Mutations in a minibinder against a bacterial glyoxalase

The target is a bacterial glyoxalase: MDELYKTHGAFSWFELMTRDIAAAKDFYTKLFGWTTEDMPMEGGTYTVVKVKDKGVGGIMHMPPDAQGMPPMWGVYVTVDDVDATAKRAQELGGKIIMPPKDIPAVGRFCVIQDPQGATIAAISYVQM

The starting minibinder is: QKTKEEREFDKDVEAIIEMIEEVKKAIKEAGGDEELRRRLMATLLFLLNALARMKYFFRESRR

Modelled complex:
Amino acid sequence: MDELYKTHGAFSWFELMTRDIAAAKDFYTKLFGWTTEDMPMEGGTYTVVKVKDKGVGGIMHMPPDAQGMPPMWGVYVTVDDVDATAKRAQELGGKIIMPPKDIPAVGRFCVIQDPQGATIAAISYVQM
Amino acid sequence: QKTKEEREFDKDVEAIIEMIEEVKKAIKEAGGDEELRRRLMATLLFLLNALARMKYFFRESRR
């Protein structure tokens, strides 16, 4: 798991935004055999998704501020240099949905839309 | 009493929470500007997940 957080190009986390956490947990644990661990946080619950007892992603409730959006999966790709990645994405015909931004204690990330409209996050983690 | 590590973690959590609240306010103030709303929503979703991941990994490091 730590290797993925340091490896340029590796998927390092995924998350589901849903309208019904309990229903999503029931569906996906039955479908994929995931196990889960609930964590309380401000505004509700974050459900960590685990494979072989290792956290690999999360499930959370769509915030009220995202009213009207369908449930969706987000994915995060580790990169060595988020600013360079954002520039390269634009050169390749992509759009920067969220420009590179530092998050204290977590790392630096941006959100990119590919030329066909799909969205992905690129992230460089602080040393863990 | 809290350790130095726990105090530093609490400060980082508070900083992210403040960012989250600012983004929520900006979403409400964006009105019908759908491109701005989409960008702010992406920021919000990532911040919420960063907060959750911070808490999860901090707790795991103490087990």
């Amino acid at each position: 798991m730590d290797e993925l957080y340091k490896t340029h190009g590796a998927f390092s986390w995924f998350e589901l935004m849903t309208r019904d956490i309990a229903a999503a947990k029931d569906f996906y644990t039955k479908l994929f055999g995931w196990t889960t661990e609930d964590m309380p946080m401000e505004g509700g619950t974050y459900t960590v998704v685990k494979v072989k007892d290792k956290g690999v992603g999360g499930i959370m409730h769509m915030p009220p501020d995202a009213q009207g959006m369908p449930p969706m999966w987000g994915v995060y790709v580790t990169v060595d240099d988020v600013d360079a990645t954002a520039k390269r994405a634009q050169e390749l015909g992509g759009k920067i949905i969220m420009p590179p931004k530092d998050i204290p204690a977590v790392g630096r990330f941006c959100v990119i839309q590919d030329p066909q409209g799909a969205t992905i996050a690129a992230i460089s983690y602080v040393q863990m | 009493q809290k350790t130095k590590e726990e105090r530093e973690f609490d400060k980082d959590v508070e900083a992210i929470i403040e960012m989250i609240e600012e983004v929520k306010k900006a979403i409400k103030e964006a009105g019908g500007d759908e491109e701005l709303r989409r960008r702010l929503m992406a920021t919000l979703l990532f911040l919420l997940n960063a907060l959750a991941r911070m808490k999860y990994f901090f707790r795991e490091s103490r087990r």

All structures and binding changes described here are computed predictions, and none has been checked by measurement.

Step 1 makes Ile16Trp in the binder's first helix, and predicted affinity rises sharply. Isoleucine touches only the target's Ile103, whereas tryptophan lies along the target from Lys101 through Pro104 and reaches Phe109. Its broad ring probably buries surface that the smaller side chain leaves exposed. This variant becomes the best design so far.

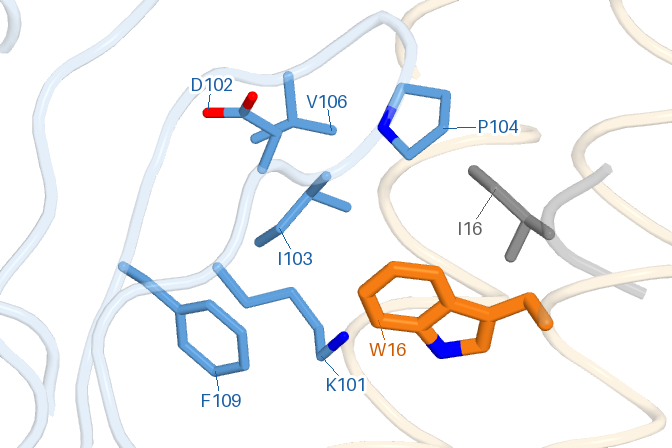
Ile16Trp, with the old side chain in gray, the new one in orange, and target residues including Lys101, Ile103 and Phe109 in blue. Throughout, dashed lines are the polar contacts of just the one model drawn; some don't hold up in repeat predictions, and the text doesn't count them.

Step 2 combines Met41Ser, Tyr56Val and Phe57Leu in the second helix, and ranks worse. Each side chain shrinks: Ser41 lets go of target Ala66, Val56 loses target Trp13, and Leu57 gives up the target's aromatic Tyr5, Trp13 and Tyr125. Lost packing between rings is a plausible cause, though no single mutation can be blamed. The set is dropped.

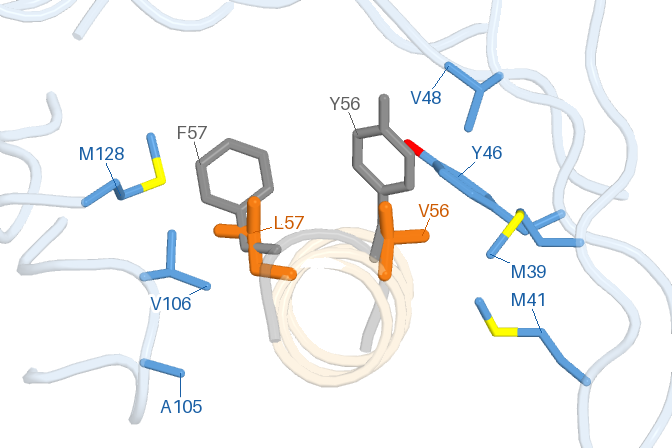
Phe57Leu and Tyr56Val near target Met39, Tyr46, Val106 and Met128.

Leu47Phe, in step 3, is predicted to be neutral. The ring keeps leucine's contact with target Met98 and adds target Lys101, but the binder's Trp16 loses touch with target Phe109. Gain and loss may cancel, and Leu47 stays.

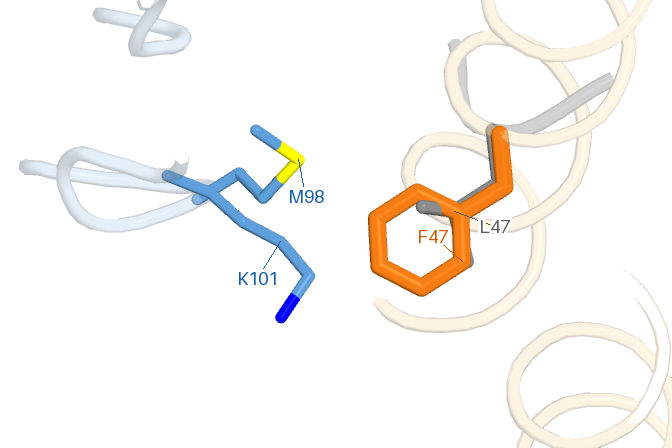
Leu47Phe beside target Met98 and Lys101.

Step 4 tries Ala50Met, which ranks about level with the best design so far. Alanine meets only target Ile103, while methionine extends to target Tyr76, Val106 and Phe109 as well. Elsewhere, a salt bridge from binder Lys55 to target Glu42 disappears. Touching more of the target does not by itself improve a design, and the mutation is not kept.

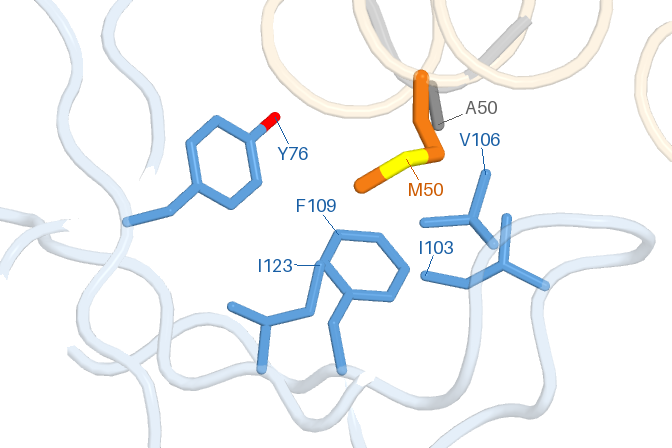
Ala50Met among target Tyr76, Ile103, Val106 and Phe109.

With Ala50Val in step 5, predicted affinity is essentially unchanged. Valine holds on to target Ile103 and reaches target Phe109, which the binder's Phe46 in turn loses. The site seems to accept a moderately larger nonpolar side chain without rewarding it, so Ala50 remains.

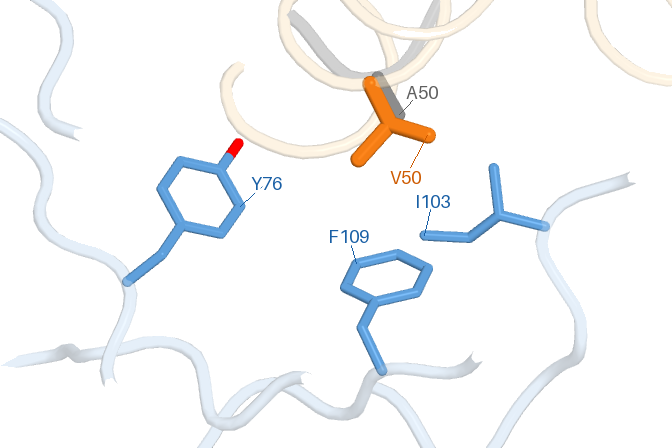
Ala50Val with target Tyr76, Ile103 and Phe109.

Step 6 introduces Met19Asp, Arg39Asp and Arg53Met, and the design is predicted to bind more tightly. Asp19 turns a packing contact with target Lys101 into a salt bridge. Asp39 still rests against target Ile97 and now pairs with target Lys95, as does the binder's Glu35. Met53 gives up arginine's hydrogen bond to target Tyr125 but stays against target Trp13 and adds Tyr76. Acids plausibly suit these lysines, and methionine the aromatic patch, although their shares cannot be separated. All three mutations are carried forward.

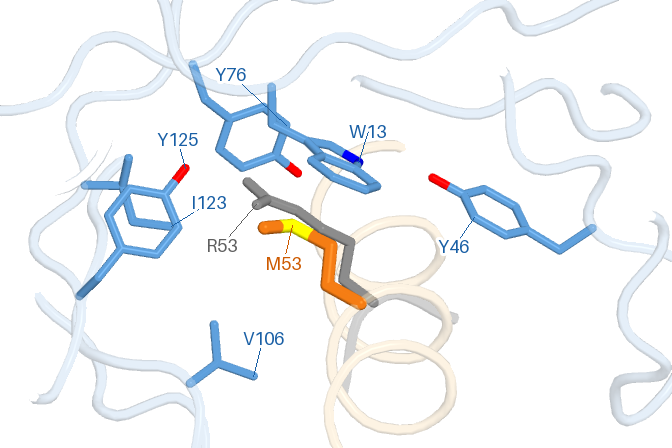
Arg53Met among target Trp13, Tyr76, Val106 and Tyr125.

Ala42Leu and Asn49Gly together, in step 7, are favored by the calculation. Where alanine only grazes the target, leucine settles against its Met69 and Met72. Glycine surrenders asparagine's hydrogen bond to target Glu15, while binder Phe46 gains target Gly74 and binder Met53 gains target Ile123. Leucine may fill a nonpolar gap, and glycine may let the helix sit closer, but neither is tested alone. Both join the best design so far.

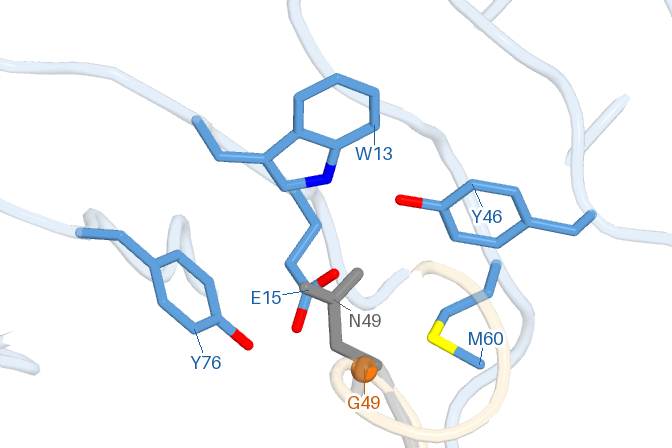
Asn49Gly facing target Glu15, Met60 and Tyr76.

Step 8 pairs Lys24Val with Arg59Ile and ranks about the same. The new side chains still touch target Asp65 and Met39, respectively, but the salt bridges to target Asp65 and Glu37 are gone. These charge pairs may contribute little, as is common where water competes for the charges. Neither mutation is adopted.

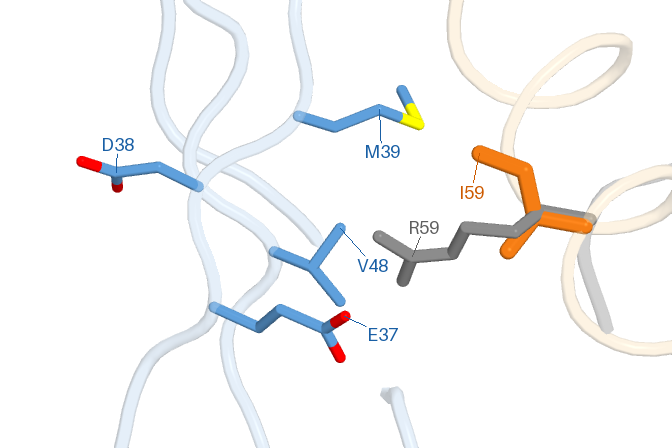
Arg59Ile near target Glu37 and Met39.

Step 9 makes Arg38Asn, Ala50Trp and Met54Phe, and predicted affinity falls steeply. Binder position 38 has little contact to lose. Trp50 spreads to target Tyr76, Val106 and Ile123, but Phe54 loses methionine's hold on target Ile103 and Pro104, and binder Trp16 slips off target Asp102 and Pro104. The bulky new rings may crowd this stretch of the target away from its other partners. The mutations are discarded.

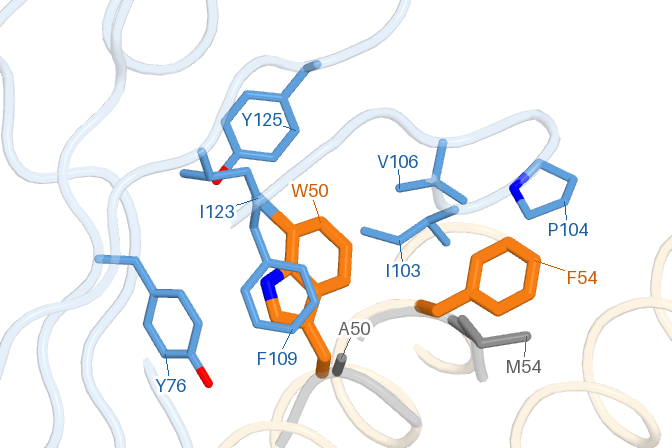
Ala50Trp and Met54Phe with target Tyr76, Ile103, Pro104 and Val106.

The calculation disfavors step 10, made up of Thr43Met, Leu48Tyr and Met53Trp. Met43 adds target Ile97, and Tyr48 keeps leucine's partners. Trp53 gains target Tyr5 and Val106 but leaves Tyr76 and Ile123, while binder Phe57 loses target Tyr5. Tryptophan may fit poorly in methionine's place and compete with its neighbor, though the other mutations could also matter. The best design so far stands.

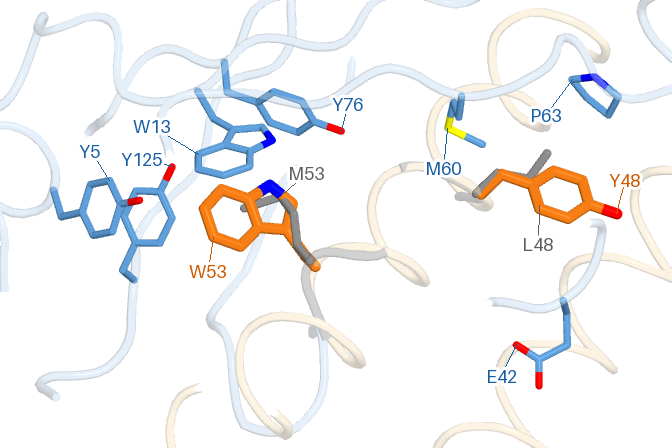
Met53Trp and Leu48Tyr with target Tyr5, Trp13, Met60 and Pro63.

Leu44Phe, Met53Arg and Met54Ser, in step 11, are predicted to be deleterious. Phe44 adds target Ala66. Arg53 recovers its hydrogen bond to target Tyr125 at the expense of target Tyr76 and Ile123. Ser54 bonds to the backbone of target Pro104, replacing methionine's packing against target Ile103, Pro104 and Val106. The new hydrogen bonds apparently do not repay the lost nonpolar contact, and the set is left behind.

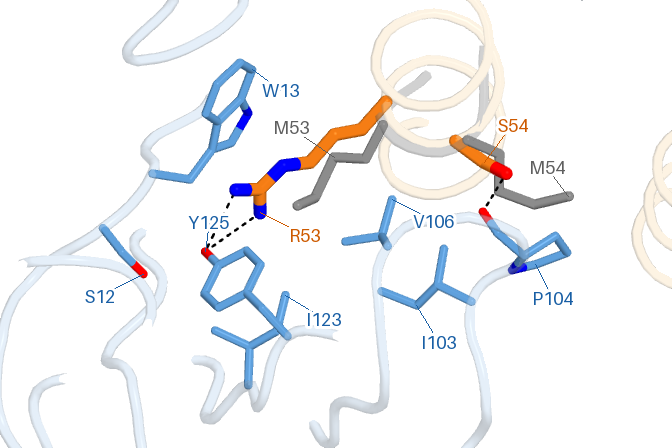
Met53Arg and Met54Ser near target Trp13, Pro104, Val106 and Tyr125.

Step 12 brings in Asp19Lys, Asp39Phe and Met54Val, giving a design predicted to bind more weakly. Lys19 and Phe39 remain in contact with the target, but the aspartates' salt bridges to its Lys101 and Lys95 vanish. The short Val54 hardly reaches the surface around target Pro104. Lost charge pairing and looser packing are both reasonable explanations, and none of the mutations is kept.

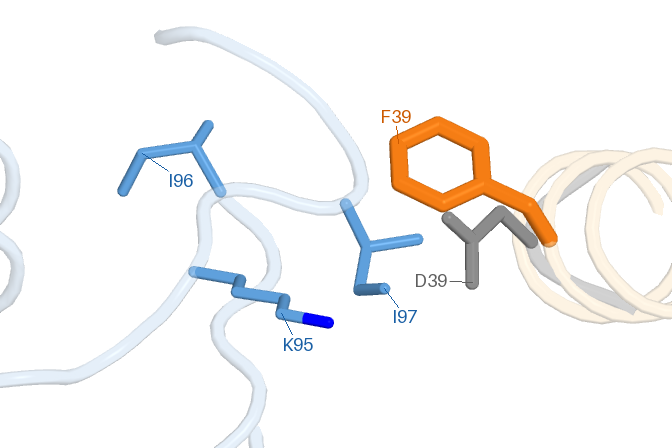
Asp39Phe beside target Lys95 and Ile97.

In step 13, Ile17Arg, Leu42Phe and Leu51Met leave predicted affinity about where it is. Arg17 adds a salt bridge with target Glu42, and Phe42 keeps target Met69 and Met72 while reaching Thr119. Met51, however, largely loses leucine's contact with target Met41. Binder position 42 seems to have room for a ring, but the combination offers no advantage and is set aside.

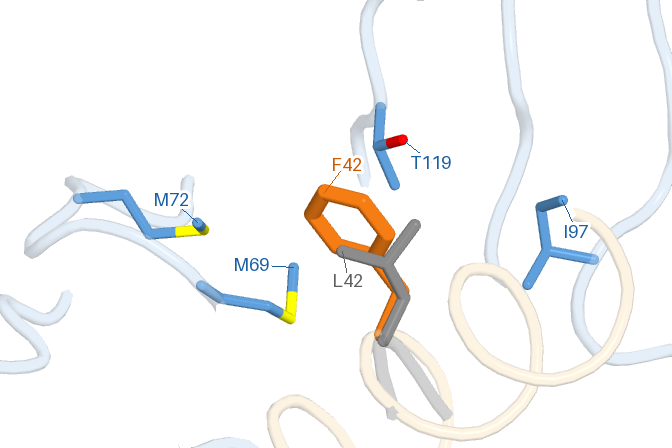
Leu42Phe with target Met69, Met72 and Thr119.

Step 14, comprising Glu35Asp, Leu42Ala and Phe57Tyr, ranks worse. The shorter Asp35 no longer reaches target Lys95, and Ala42 withdraws from target Met69 and Met72. Tyr57 forms a hydrogen bond to target Tyr5 but loses target Trp13. The result fits a useful role for binder Leu42, although each mutation removes a contact and could share the blame. The earlier residues stay.

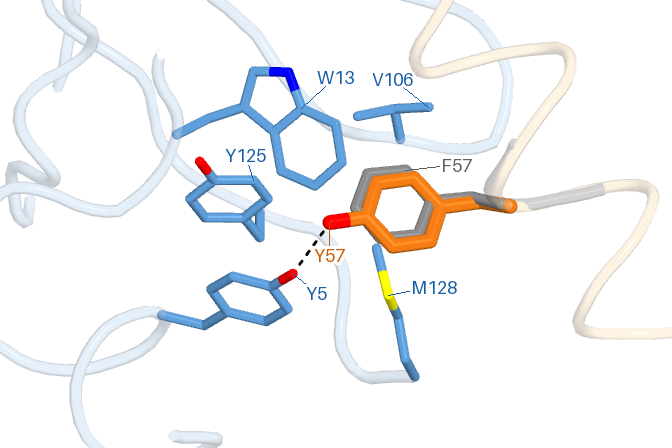
Phe57Tyr among target Tyr5, Trp13, Val106 and Met128.

Step 15 tests Leu45Tyr, Met54Val and Phe57Asp, and predicted affinity falls. Tyr45 makes hydrogen bonds to the target backbone at Glu15 and Gly74, but abandons target Met62, Pro63 and Met72. Val54 again makes only glancing contact, and Asp57 retains just target Val106 from phenylalanine's partners. A small charged group is probably a poor substitute for a ring beside target Tyr5 and Trp13, though its effect is not isolated. The set is dropped.

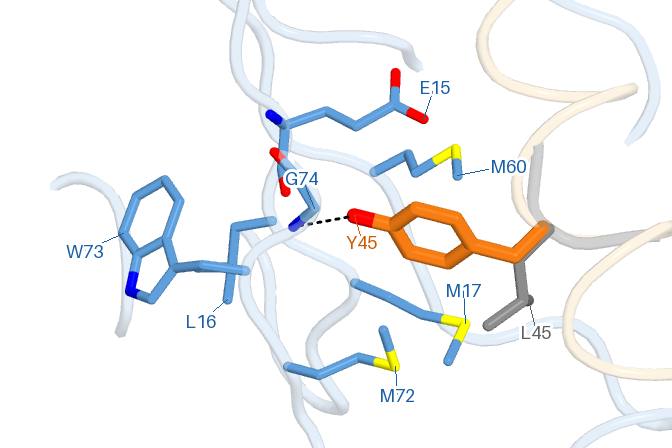
Leu45Tyr with target Glu15, Met17, Met60 and Gly74.

Leu48Tyr on its own, in step 16, is predicted to be neutral. Tyrosine lies against target Met60 and Pro63 just as leucine does, which suggests that the decline in step 10 owes more to Thr43Met or Met53Trp. The salt bridge from binder Lys24 to target Asp65 disappears without evident cost, as in step 8. Leu48 is retained.

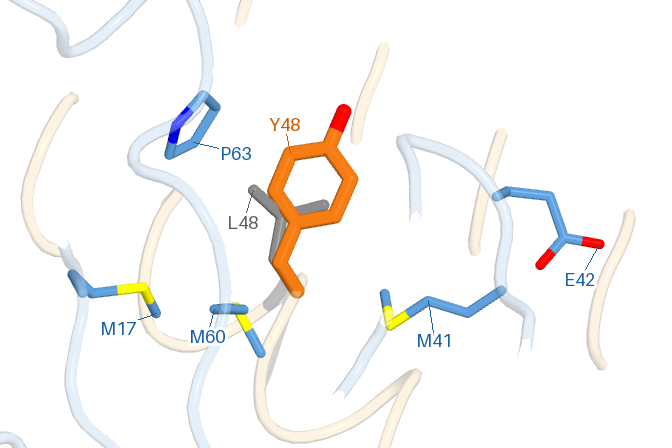
Leu48Tyr beside target Met60 and Pro63.

Step 17 combines Met53Tyr, Met54Val and Arg59Asn, and is strongly disfavored by the calculation. Tyr53 hydrogen-bonds to target Tyr125 but loses target Tyr76 and Ile123. Val54 loses target Pro104, and Asn59 has no lasting contact in place of arginine's with target Glu37 and Met39. Loosening several nearby sites at once may account for the size of the drop. Nothing is carried forward.

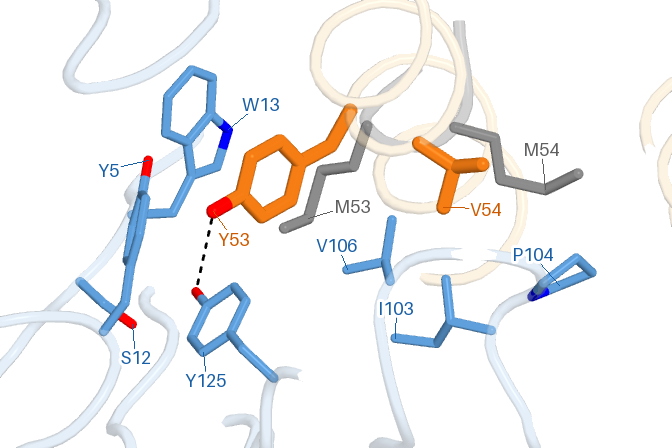
Met53Tyr and Met54Val near target Trp13, Ile103, Val106 and Tyr125.

With Ile27Arg and Thr43Leu, in step 18, the binder is predicted to bind more weakly. Arg27 forms a salt bridge with target Asp65 as binder Lys24 loses its own, and Leu43 touches target Met98 just as threonine does. These contacts do not clearly explain the result. Together with step 10, it hints that larger side chains are unwelcome at binder position 43. The pair is not kept.

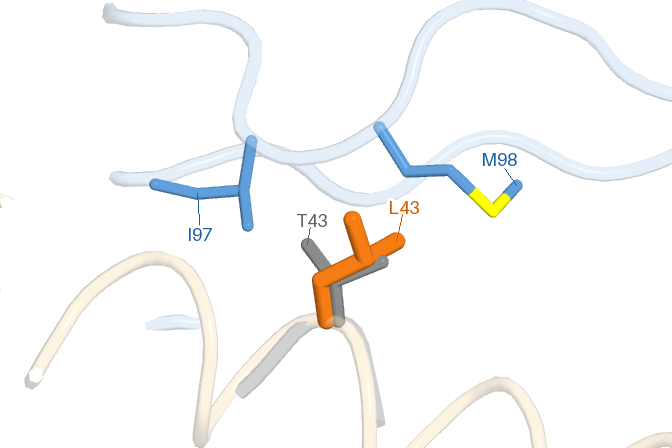
Thr43Leu next to target Ile97 and Met98.

Step 19 makes Ala52Gly, Met53Ile and Tyr56Asp, and ranks on a par with the best design so far. Gly52 loosens contact with target Met41 and Tyr46, while Asp56 keeps target Met39 and Val48 but loses Trp13. Ile53 preserves methionine's contacts with target Trp13 and Tyr76, which may be why it is tolerated. These mutations are not adopted.

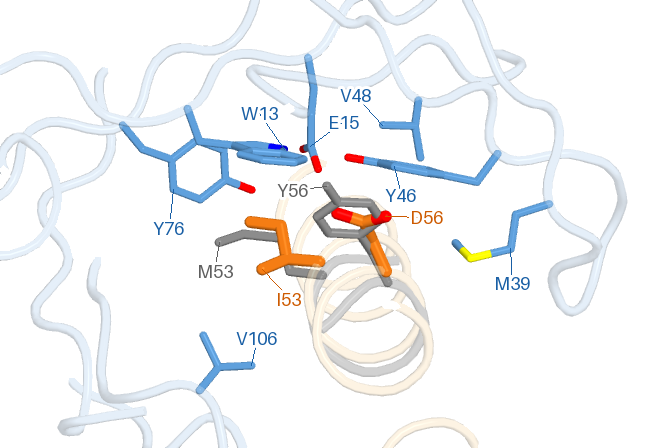
Met53Ile and Tyr56Asp with target Trp13, Met39, Val48 and Tyr76.

The best design overall comes from step 7. It carries Ile16Trp, Met19Asp, Arg39Asp, Ala42Leu, Asn49Gly and Arg53Met, ranks far better than the starting design, and has a confidently predicted interface.

Its sequence is: QKTKEEREFDKDVEAWIEDIEEVKKAIKEAGGDEELRRDLMLTLLFLLGALAMMKYFFRESRR

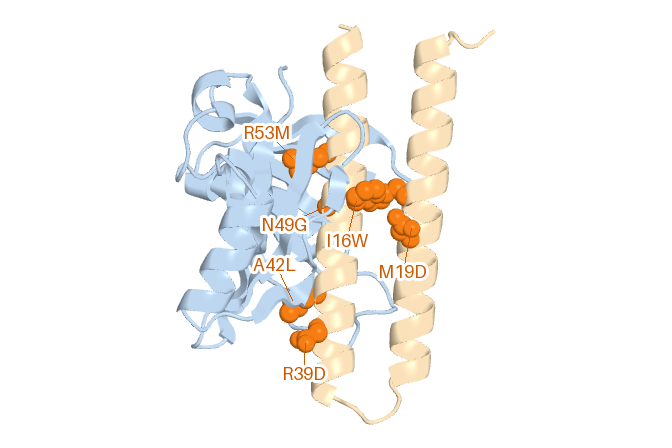
The whole final complex, with the target in pale blue, the binder in pale orange, and side chains that differ from the start as orange spheres.

Against this target, the predictions favor a broad nonpolar face with acids along one edge. The clearest preference is for tryptophan at binder position 16, covering target Lys101 through Pro104. On the binder's second helix, Leu45 meets a methionine-rich part of the target, and Phe46, which is never varied, sits against target Tyr76, Val111 and Ala121.

The other preferences rest on combined mutations and are less certain. The calculation favors acids at binder positions 19, 35 and 39, opposite target Lys101 and Lys95, and a sizeable nonpolar residue at binder position 42 together with glycine at 49. It also favors methionine at 53 reaching target Tyr76, with isoleucine tolerated, methionine at 54 against the target's Pro104 loop, and phenylalanine at 57 beside target Tyr5 and Trp13.

Designs rank worse when they include arginine or a large ring at binder position 53, tryptophan at 50, a larger residue at 43, or any tested replacement of Met54 or Phe57. Moderate extra bulk at binder positions 47, 48 and 50 brings no predicted gain, and the salt bridges from binder Lys24 and Arg59 appear dispensable. Across the binder's Leu45, Met53, Met54 and Phe57, the predictions favor keeping nonpolar packing over trading it for a hydrogen bond.